# Designing a nanobody against the toxin HicA

The target is the toxin HicA from Cyanobacteriota: MSNFPSVKAKDFIKVLEKLSFYLDRQKGSHAIYKDSHGKRVVVPIHSGKDLKQGTLMGMIQDIGIDKETFFELLGK

The starting nanobody, numbered sequentially along its chain, is: QLQLVESGGGLVQAGGSMRLSCAASGTLPIVRMGWHRQAPGKQRELVAKIVADIISYDDSVKGRFTISRDNTKNTVYLQMNSLKVEDTAVYYCAARVFGIPGVEYWGQGTQVTVSS

Here is the predicted structure of the unmutated complex.
Amino acid sequence: MSNFPSVKAKDFIKVLEKLSFYLDRQKGSHAIYKDSHGKRVVVPIHSGKDLKQGTLMGMIQDIGIDKETFFELLGK
Amino acid sequence: QLQLVESGGGLVQAGGSMRLSCAASGTLPIVRMGWHRQAPGKQRELVAKIVADIISYDDSVKGRFTISRDNTKNTVYLQMNSLKVEDTAVYYCAARVFGIPGVEYWGQGTQVTVSS
């Protein structure tokens, strides 16, 4: 399956919070989240807009989990 | 770097109860744990899983089986009630970890036999 369910920045952030990432800083329209092991994920903040599929894939890879686990955490 | 050891299997009469345990040891941070089973001549199938605060069950065990986790012992449990002969299988603990996507770690399995 090449297509994903639509995911907004706020939904991605909820998954990050379940994985114990915290907001490190916000720089303009980008929020930087970190975990206690130094993993870093940059989230583009565009209220109400879906993350582009390529951006979403890269962000999931930055977490270090597979997409099945990500969507299980998302609950969709 | 991750080892899973199941325990608690055995012989039980239909209608009975049994609790399986899976102890995880190692340094890898676990993101998902679950139970699978494989009956004779059948493919291994997911029974229950826990991912962070989200629990899900196969329809055939809903209401009878409960997965739980003891965070202080790095252990996951499967409480099996109202057991049926068709629950007879080898039960395997499985885990996925952060940083190694797509890799499933498995225990050796524990036999559960339900007699009529």

All structures and outcomes described here are computed, and none has been confirmed by experiment.

## The binding loops

The first design combines V31I in CDR1 with G99T in CDR3. For the V31I/G99T variant, the predicted strength of binding shrinks. Neither it nor the starting nanobody can be placed reliably on HicA, so no contact explains the decline. The starting sequence remains the current lead.

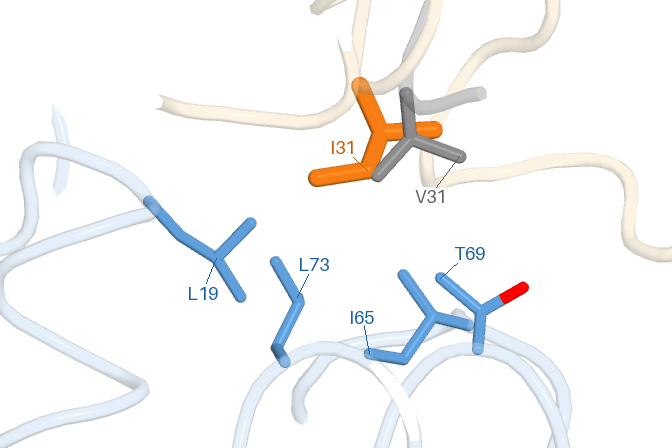
V31I is shown near target Leu19, Ile65, Thr69 and Leu73, with the old side chain gray, the new one orange and target residues blue. The close-ups each come from a single predicted structure, whose polar contacts are dashed; the description keeps to bonds found in a majority of the models.

G99N/P101Y, both in CDR3, seems to leave predicted affinity intact. The binding geometry is still uncertain, and the pair is not kept.

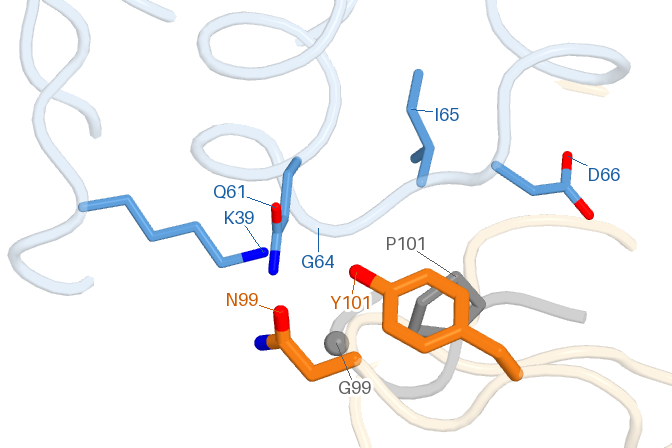
G99N/P101Y is shown with target Lys39, Gln61, Gly64, Ile65 and Asp66.

The next design, D53G/V103I, alters CDR2 and CDR3 and weakens predicted affinity for the target. Without a dependable model of the complex, the cause stays open, and the current lead is unchanged.

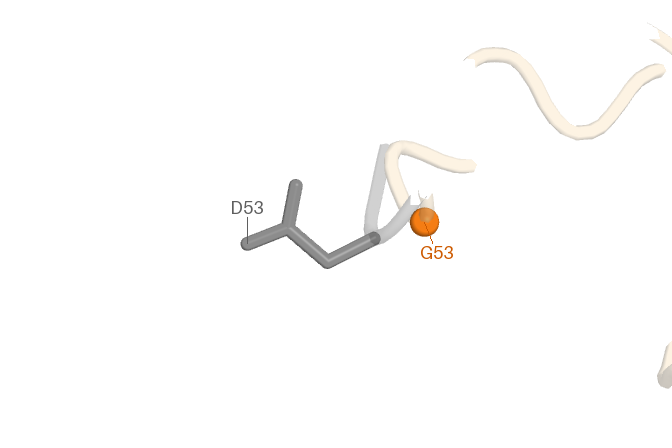
D53G is shown with the old binder laid onto the new pose and no target residue close enough to draw.

The binder bearing R32K/V51L is predicted to stick to the target better than the current lead, and replaces it. A defined interface now emerges. In CDR1, Lys32 forms a salt bridge with target Glu72, while Leu51 in CDR2 rests against the helical target residues Thr69, Glu72 and Leu73. Leucine reaches farther than valine and may cover this surface more fully, although this design cannot separate the two substitutions.

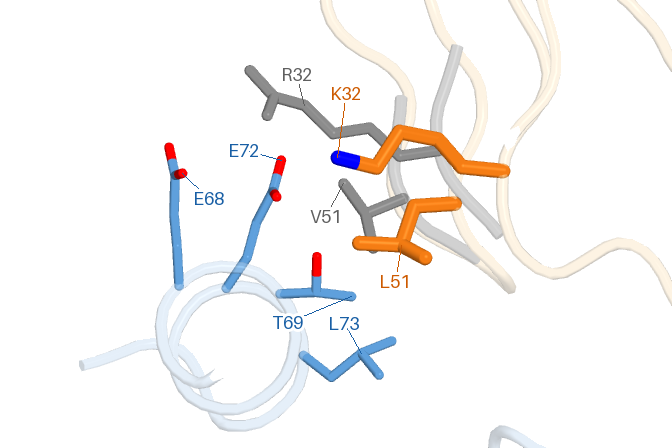
R32K/V51L is shown with target Glu68, Thr69, Glu72 and Leu73.

## Around target Lys39, Glu72 and Lys18

With P29V/G99D, computed affinity for the target improves, and both substitutions join the current lead. Val29 in CDR1 lies against target His37, as proline did. Asp99 in CDR3 keeps the backbone hydrogen bond that glycine made to target Gly64 and adds a salt bridge to target Lys39. The new charge pair is a plausible source of the gain, though Val29 may contribute.

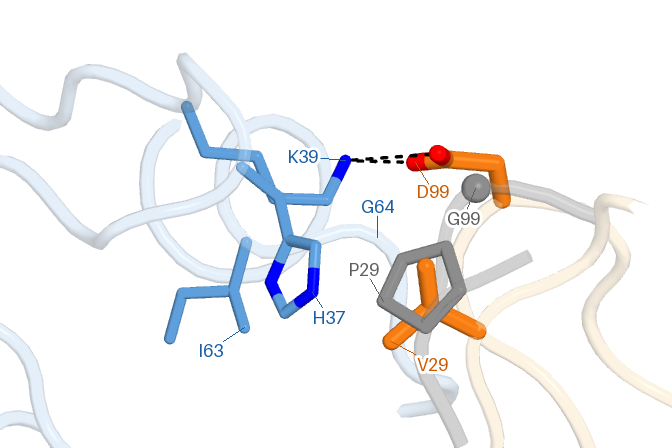
P29V/G99D is shown with target His37, Lys39, Ile63 and Gly64.

K49E, when placed in the current lead, leaves modelled binding about where it was. In CDR2, Lys49 forms a salt bridge with target Glu72, whereas glutamate puts like charges side by side. Binder Val31 also loses contact with target Ile65. These changes look unfavorable and do not explain the tolerance, but salt bridges exposed to water often contribute little. Lys49 is retained.

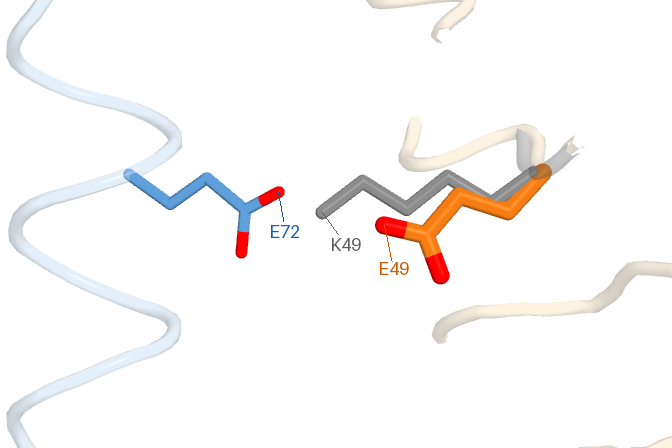
K49E is shown beside target Glu72.

For the D53M variant, the predicted strength of binding falls. Asp53 in CDR2 lies against target Lys18 and pairs with its positive charge, while the uncharged methionine finds no lasting contact. A short acidic side chain appears to suit this site better, and Asp53 stays.

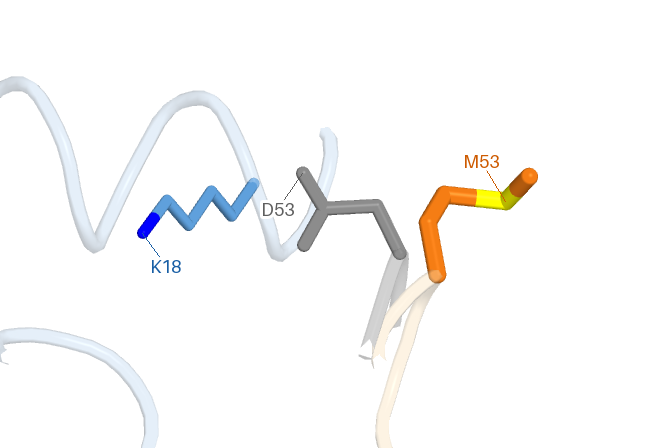
D53M is shown beside target Lys18.

## CDR3 and the target loop from Gly64 to Asp66

L28F/D99G seems to diminish predicted affinity and is set aside. Neither leucine nor phenylalanine at binder position 28 makes a persistent contact with HicA. Gly99 preserves the backbone hydrogen bond to target Gly64 but gives up the salt bridge to target Lys39. A new contact between binder Pro101 and target Ile65 apparently does not compensate. The result supports a role for the Asp99 carboxylate, although an indirect effect of Phe28 cannot be excluded.

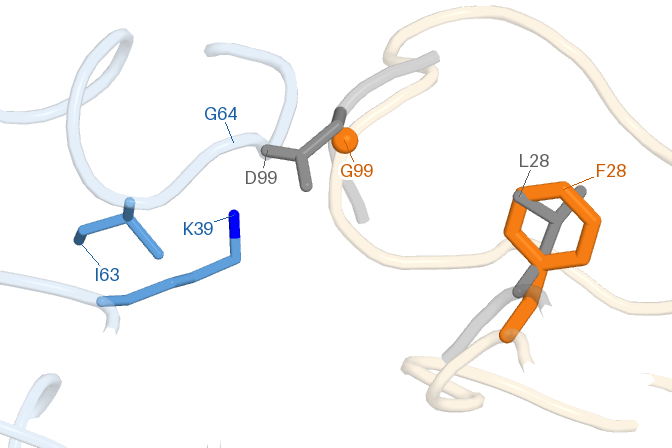
L28F/D99G is shown with target Lys39, Ile63 and Gly64.

The pair V97E/P101I greatly weakens predicted affinity for the target. In the current lead, Val97 only grazes target Gly64, and Pro101 sits against target Asp66. The variant no longer has a reliable placement and is dropped. An added charge or the loss of proline's rigidity could disturb CDR3, but this design alone cannot distinguish them.

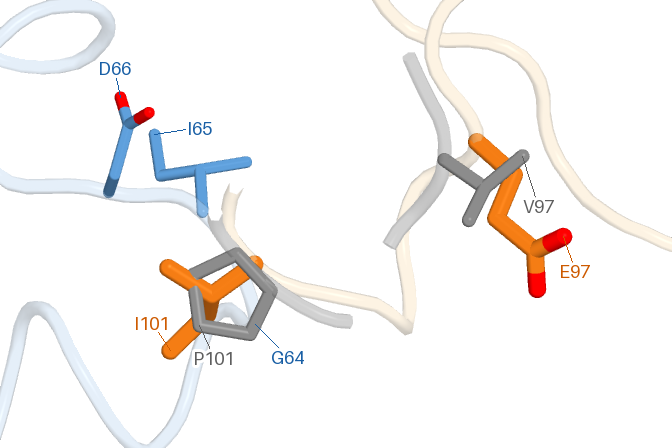
V97E/P101I is shown with target Gly64, Ile65 and Asp66.

The binder bearing K49Q/R96Y is expected to hold the target less well than the current lead. Gln49 replaces the salt bridge to target Glu72 with a hydrogen bond. In CDR3, Tyr96 trades arginine's salt bridge to target Asp66 for hydrogen bonds to that residue's side chain and backbone, plus contact with target Thr69. These neutral interactions may not repay the loss of the charge pairs together. Neither substitution is kept.

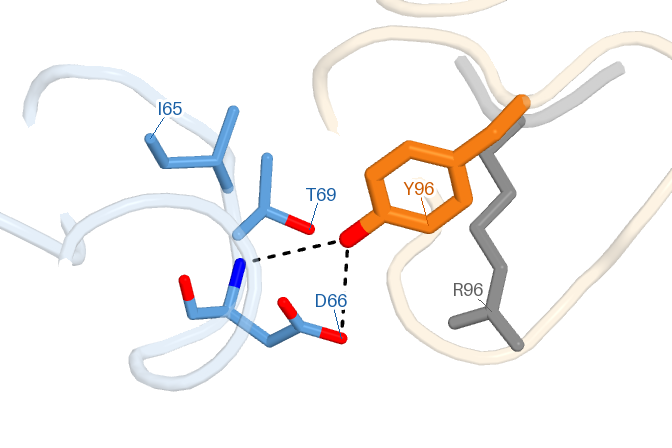
R96Y is shown with target Ile65, Asp66 and Thr69.

With V31L/R96Y, computed affinity for the target is maintained. Leu31 keeps valine's contact with target Ile65 and extends to Thr69, while Tyr96 loses the salt bridge to target Asp66 and this time makes no stable contact. Either the longer leucine offsets a loss, or the Arg96 salt bridge matters little by itself. The current lead stands.

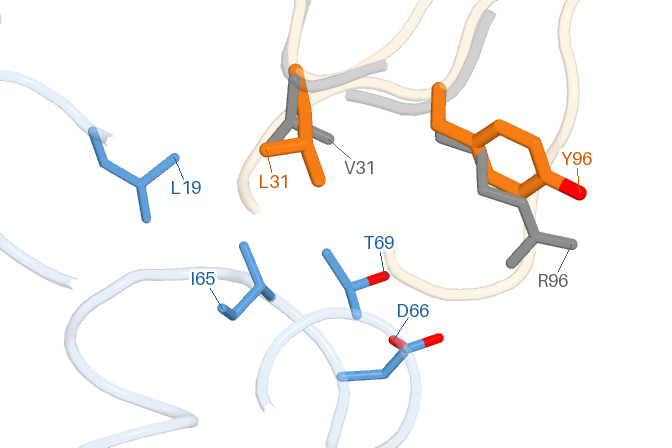
V31L/R96Y is shown with target Leu19, Ile65, Asp66 and Thr69.

## The target's helical surface

L51I, when placed in the current lead, shifts predicted binding unfavorably. Leu51 spans target Thr69, Glu72 and Leu73, but isoleucine touches only Leu73. Binder Val31 also loses its contact with target Ile65, and binder Asp53 its salt bridge to target Lys18. Since leucine and isoleucine are isomers, shape is the likely cause: branching next to the backbone may change how the nanobody seats on the helix. Leu51 stays.

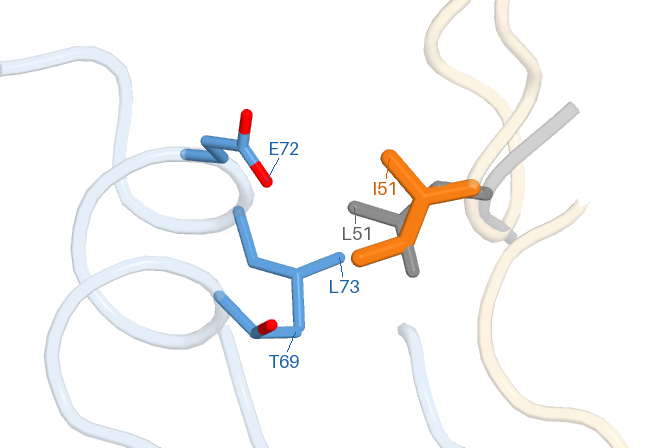
L51I is shown with target Thr69, Glu72 and Leu73.

For the K32R variant, the modelled strength of binding persists. Restoring the original arginine removes this position's salt bridge to target Glu72, along with the contact between binder Val31 and target Ile65, at little apparent cost. This suggests that Leu51 supplies most of the earlier gain from R32K/V51L. The current lead keeps Lys32.

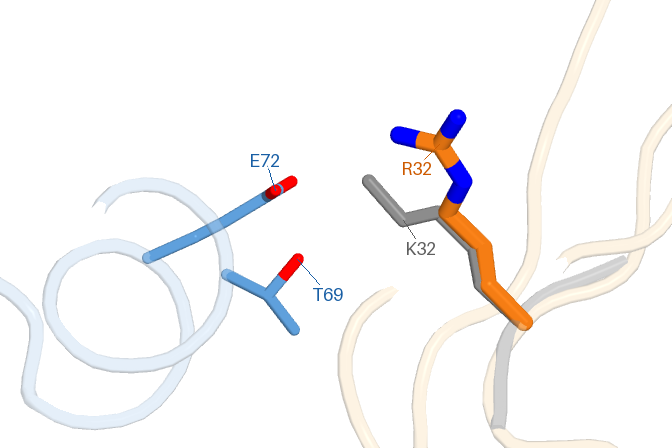
K32R is shown with target Thr69 and Glu72.

A52Q/D53W, in CDR2, seems to diminish predicted affinity sharply and is discarded. Where Ala52 rests on target Lys18, glutamine hydrogen-bonds to that residue's backbone and touches target Leu19. Trp53 still contacts Lys18 but cannot form aspartate's salt bridge. Farther away, binder Val29 loses target His37 and binder Phe98 loses target Ile63. The bulkier pair may therefore displace the other loops as well as removing a charge pair.

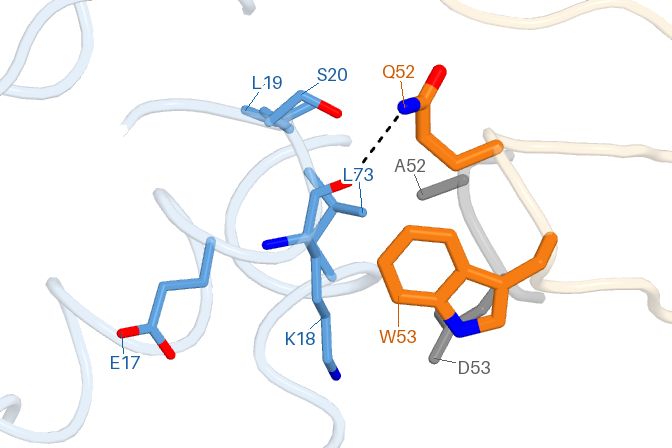
A52Q/D53W is shown with target Glu17, Lys18, Leu19, Ser20 and Leu73.

## CDR3 around target Ile63 and Ile65

The single substitution F98Q weakens predicted affinity for the target. The Phe98 ring nestles among target Leu19, Lys39, Ile63 and Ile65. Glutamine touches target Lys39 and Gly64 and hydrogen-bonds to the Ile63 backbone, but forfeits the packing against the leucine and isoleucines. A polar bond appears to be a poor exchange for covering this hydrophobic patch, and Phe98 is retained.

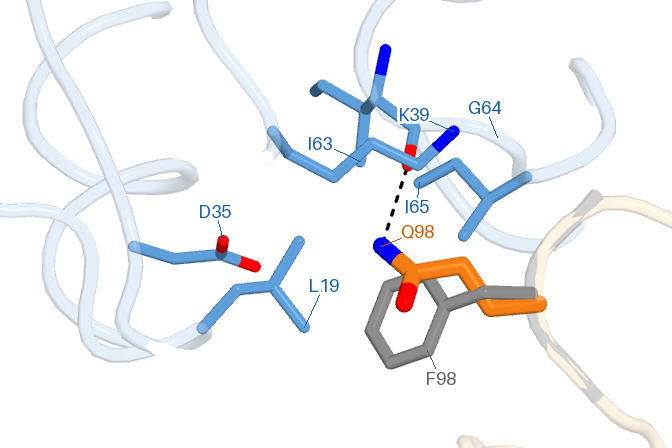
F98Q is shown with target Leu19, Asp35, Lys39, Ile63, Gly64 and Ile65.

The binder bearing P101I alone is predicted to stick to the target better than the current lead, and takes its place. Pro101 contacts only target Asp66, whereas isoleucine also reaches target Ile65, probably burying more nonpolar surface. The large loss with V97E/P101I thus points to Glu97, alone or in combination with Ile101.

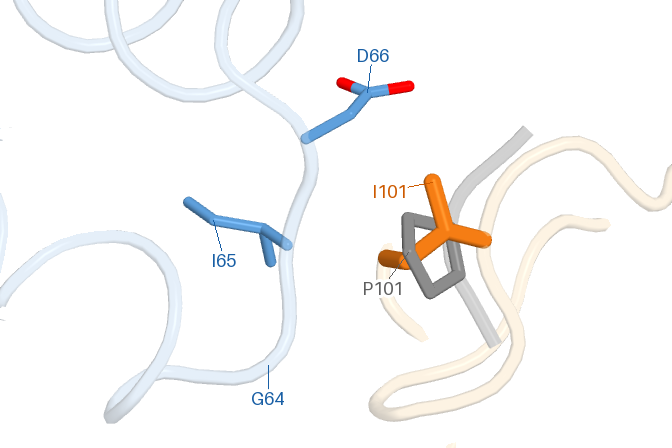
P101I is shown with target Gly64, Ile65 and Asp66.

## The whole interface

The best design overall carries P29V/R32K/V51L/G99D/P101I: QLQLVESGGGLVQAGGSMRLSCAASGTLVIVKMGWHRQAPGKQRELVAKILADIISYDDSVKGRFTISRDNTKNTVYLQMNSLKVEDTAVYYCAARVFDIIGVEYWGQGTQVTVSS

It is predicted to bind far better than the starting nanobody, and its interface is modelled with moderate confidence.

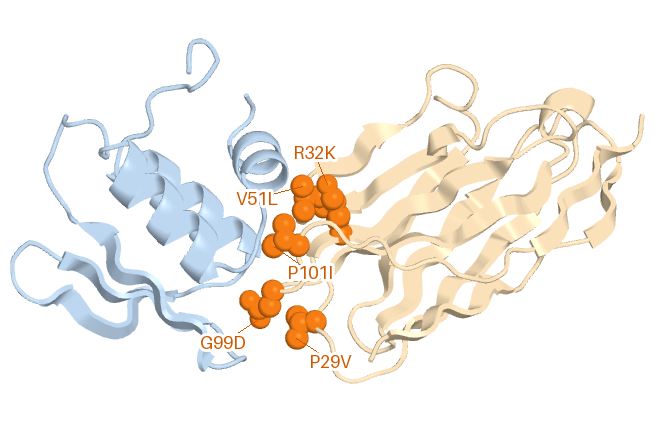
The final complex is shown with HicA pale blue, the nanobody pale orange and the side chains that differ from the start as orange spheres.

The predictions favor a binder with well-fitted hydrophobic side chains: leucine at position 51 against target Thr69, Glu72 and Leu73, phenylalanine at 98 against target Lys39, Ile63 and Ile65, and isoleucine at 101 against target Ile65 and Asp66. Each preference is supported by a single substitution.

They also favor short acidic residues facing the target's lysines. Binder Asp99 pairs with Lys39, although its effect is never isolated. Binder Asp53 is preferred to methionine beside Lys18, even though the final model shows packing there without the salt bridge. The binder's basic residues look less critical individually: Lys32 and Lys49 pair with target Glu72, and Arg96 with target Asp66, yet each is replaced in some design without a clear predicted cost.

The changes to avoid, by these predictions, are β-branching at binder position 51, a polar replacement for Phe98, bulky residues at 52 and 53 together, neutralizing 49 and 96 together, and probably a negative charge at 97.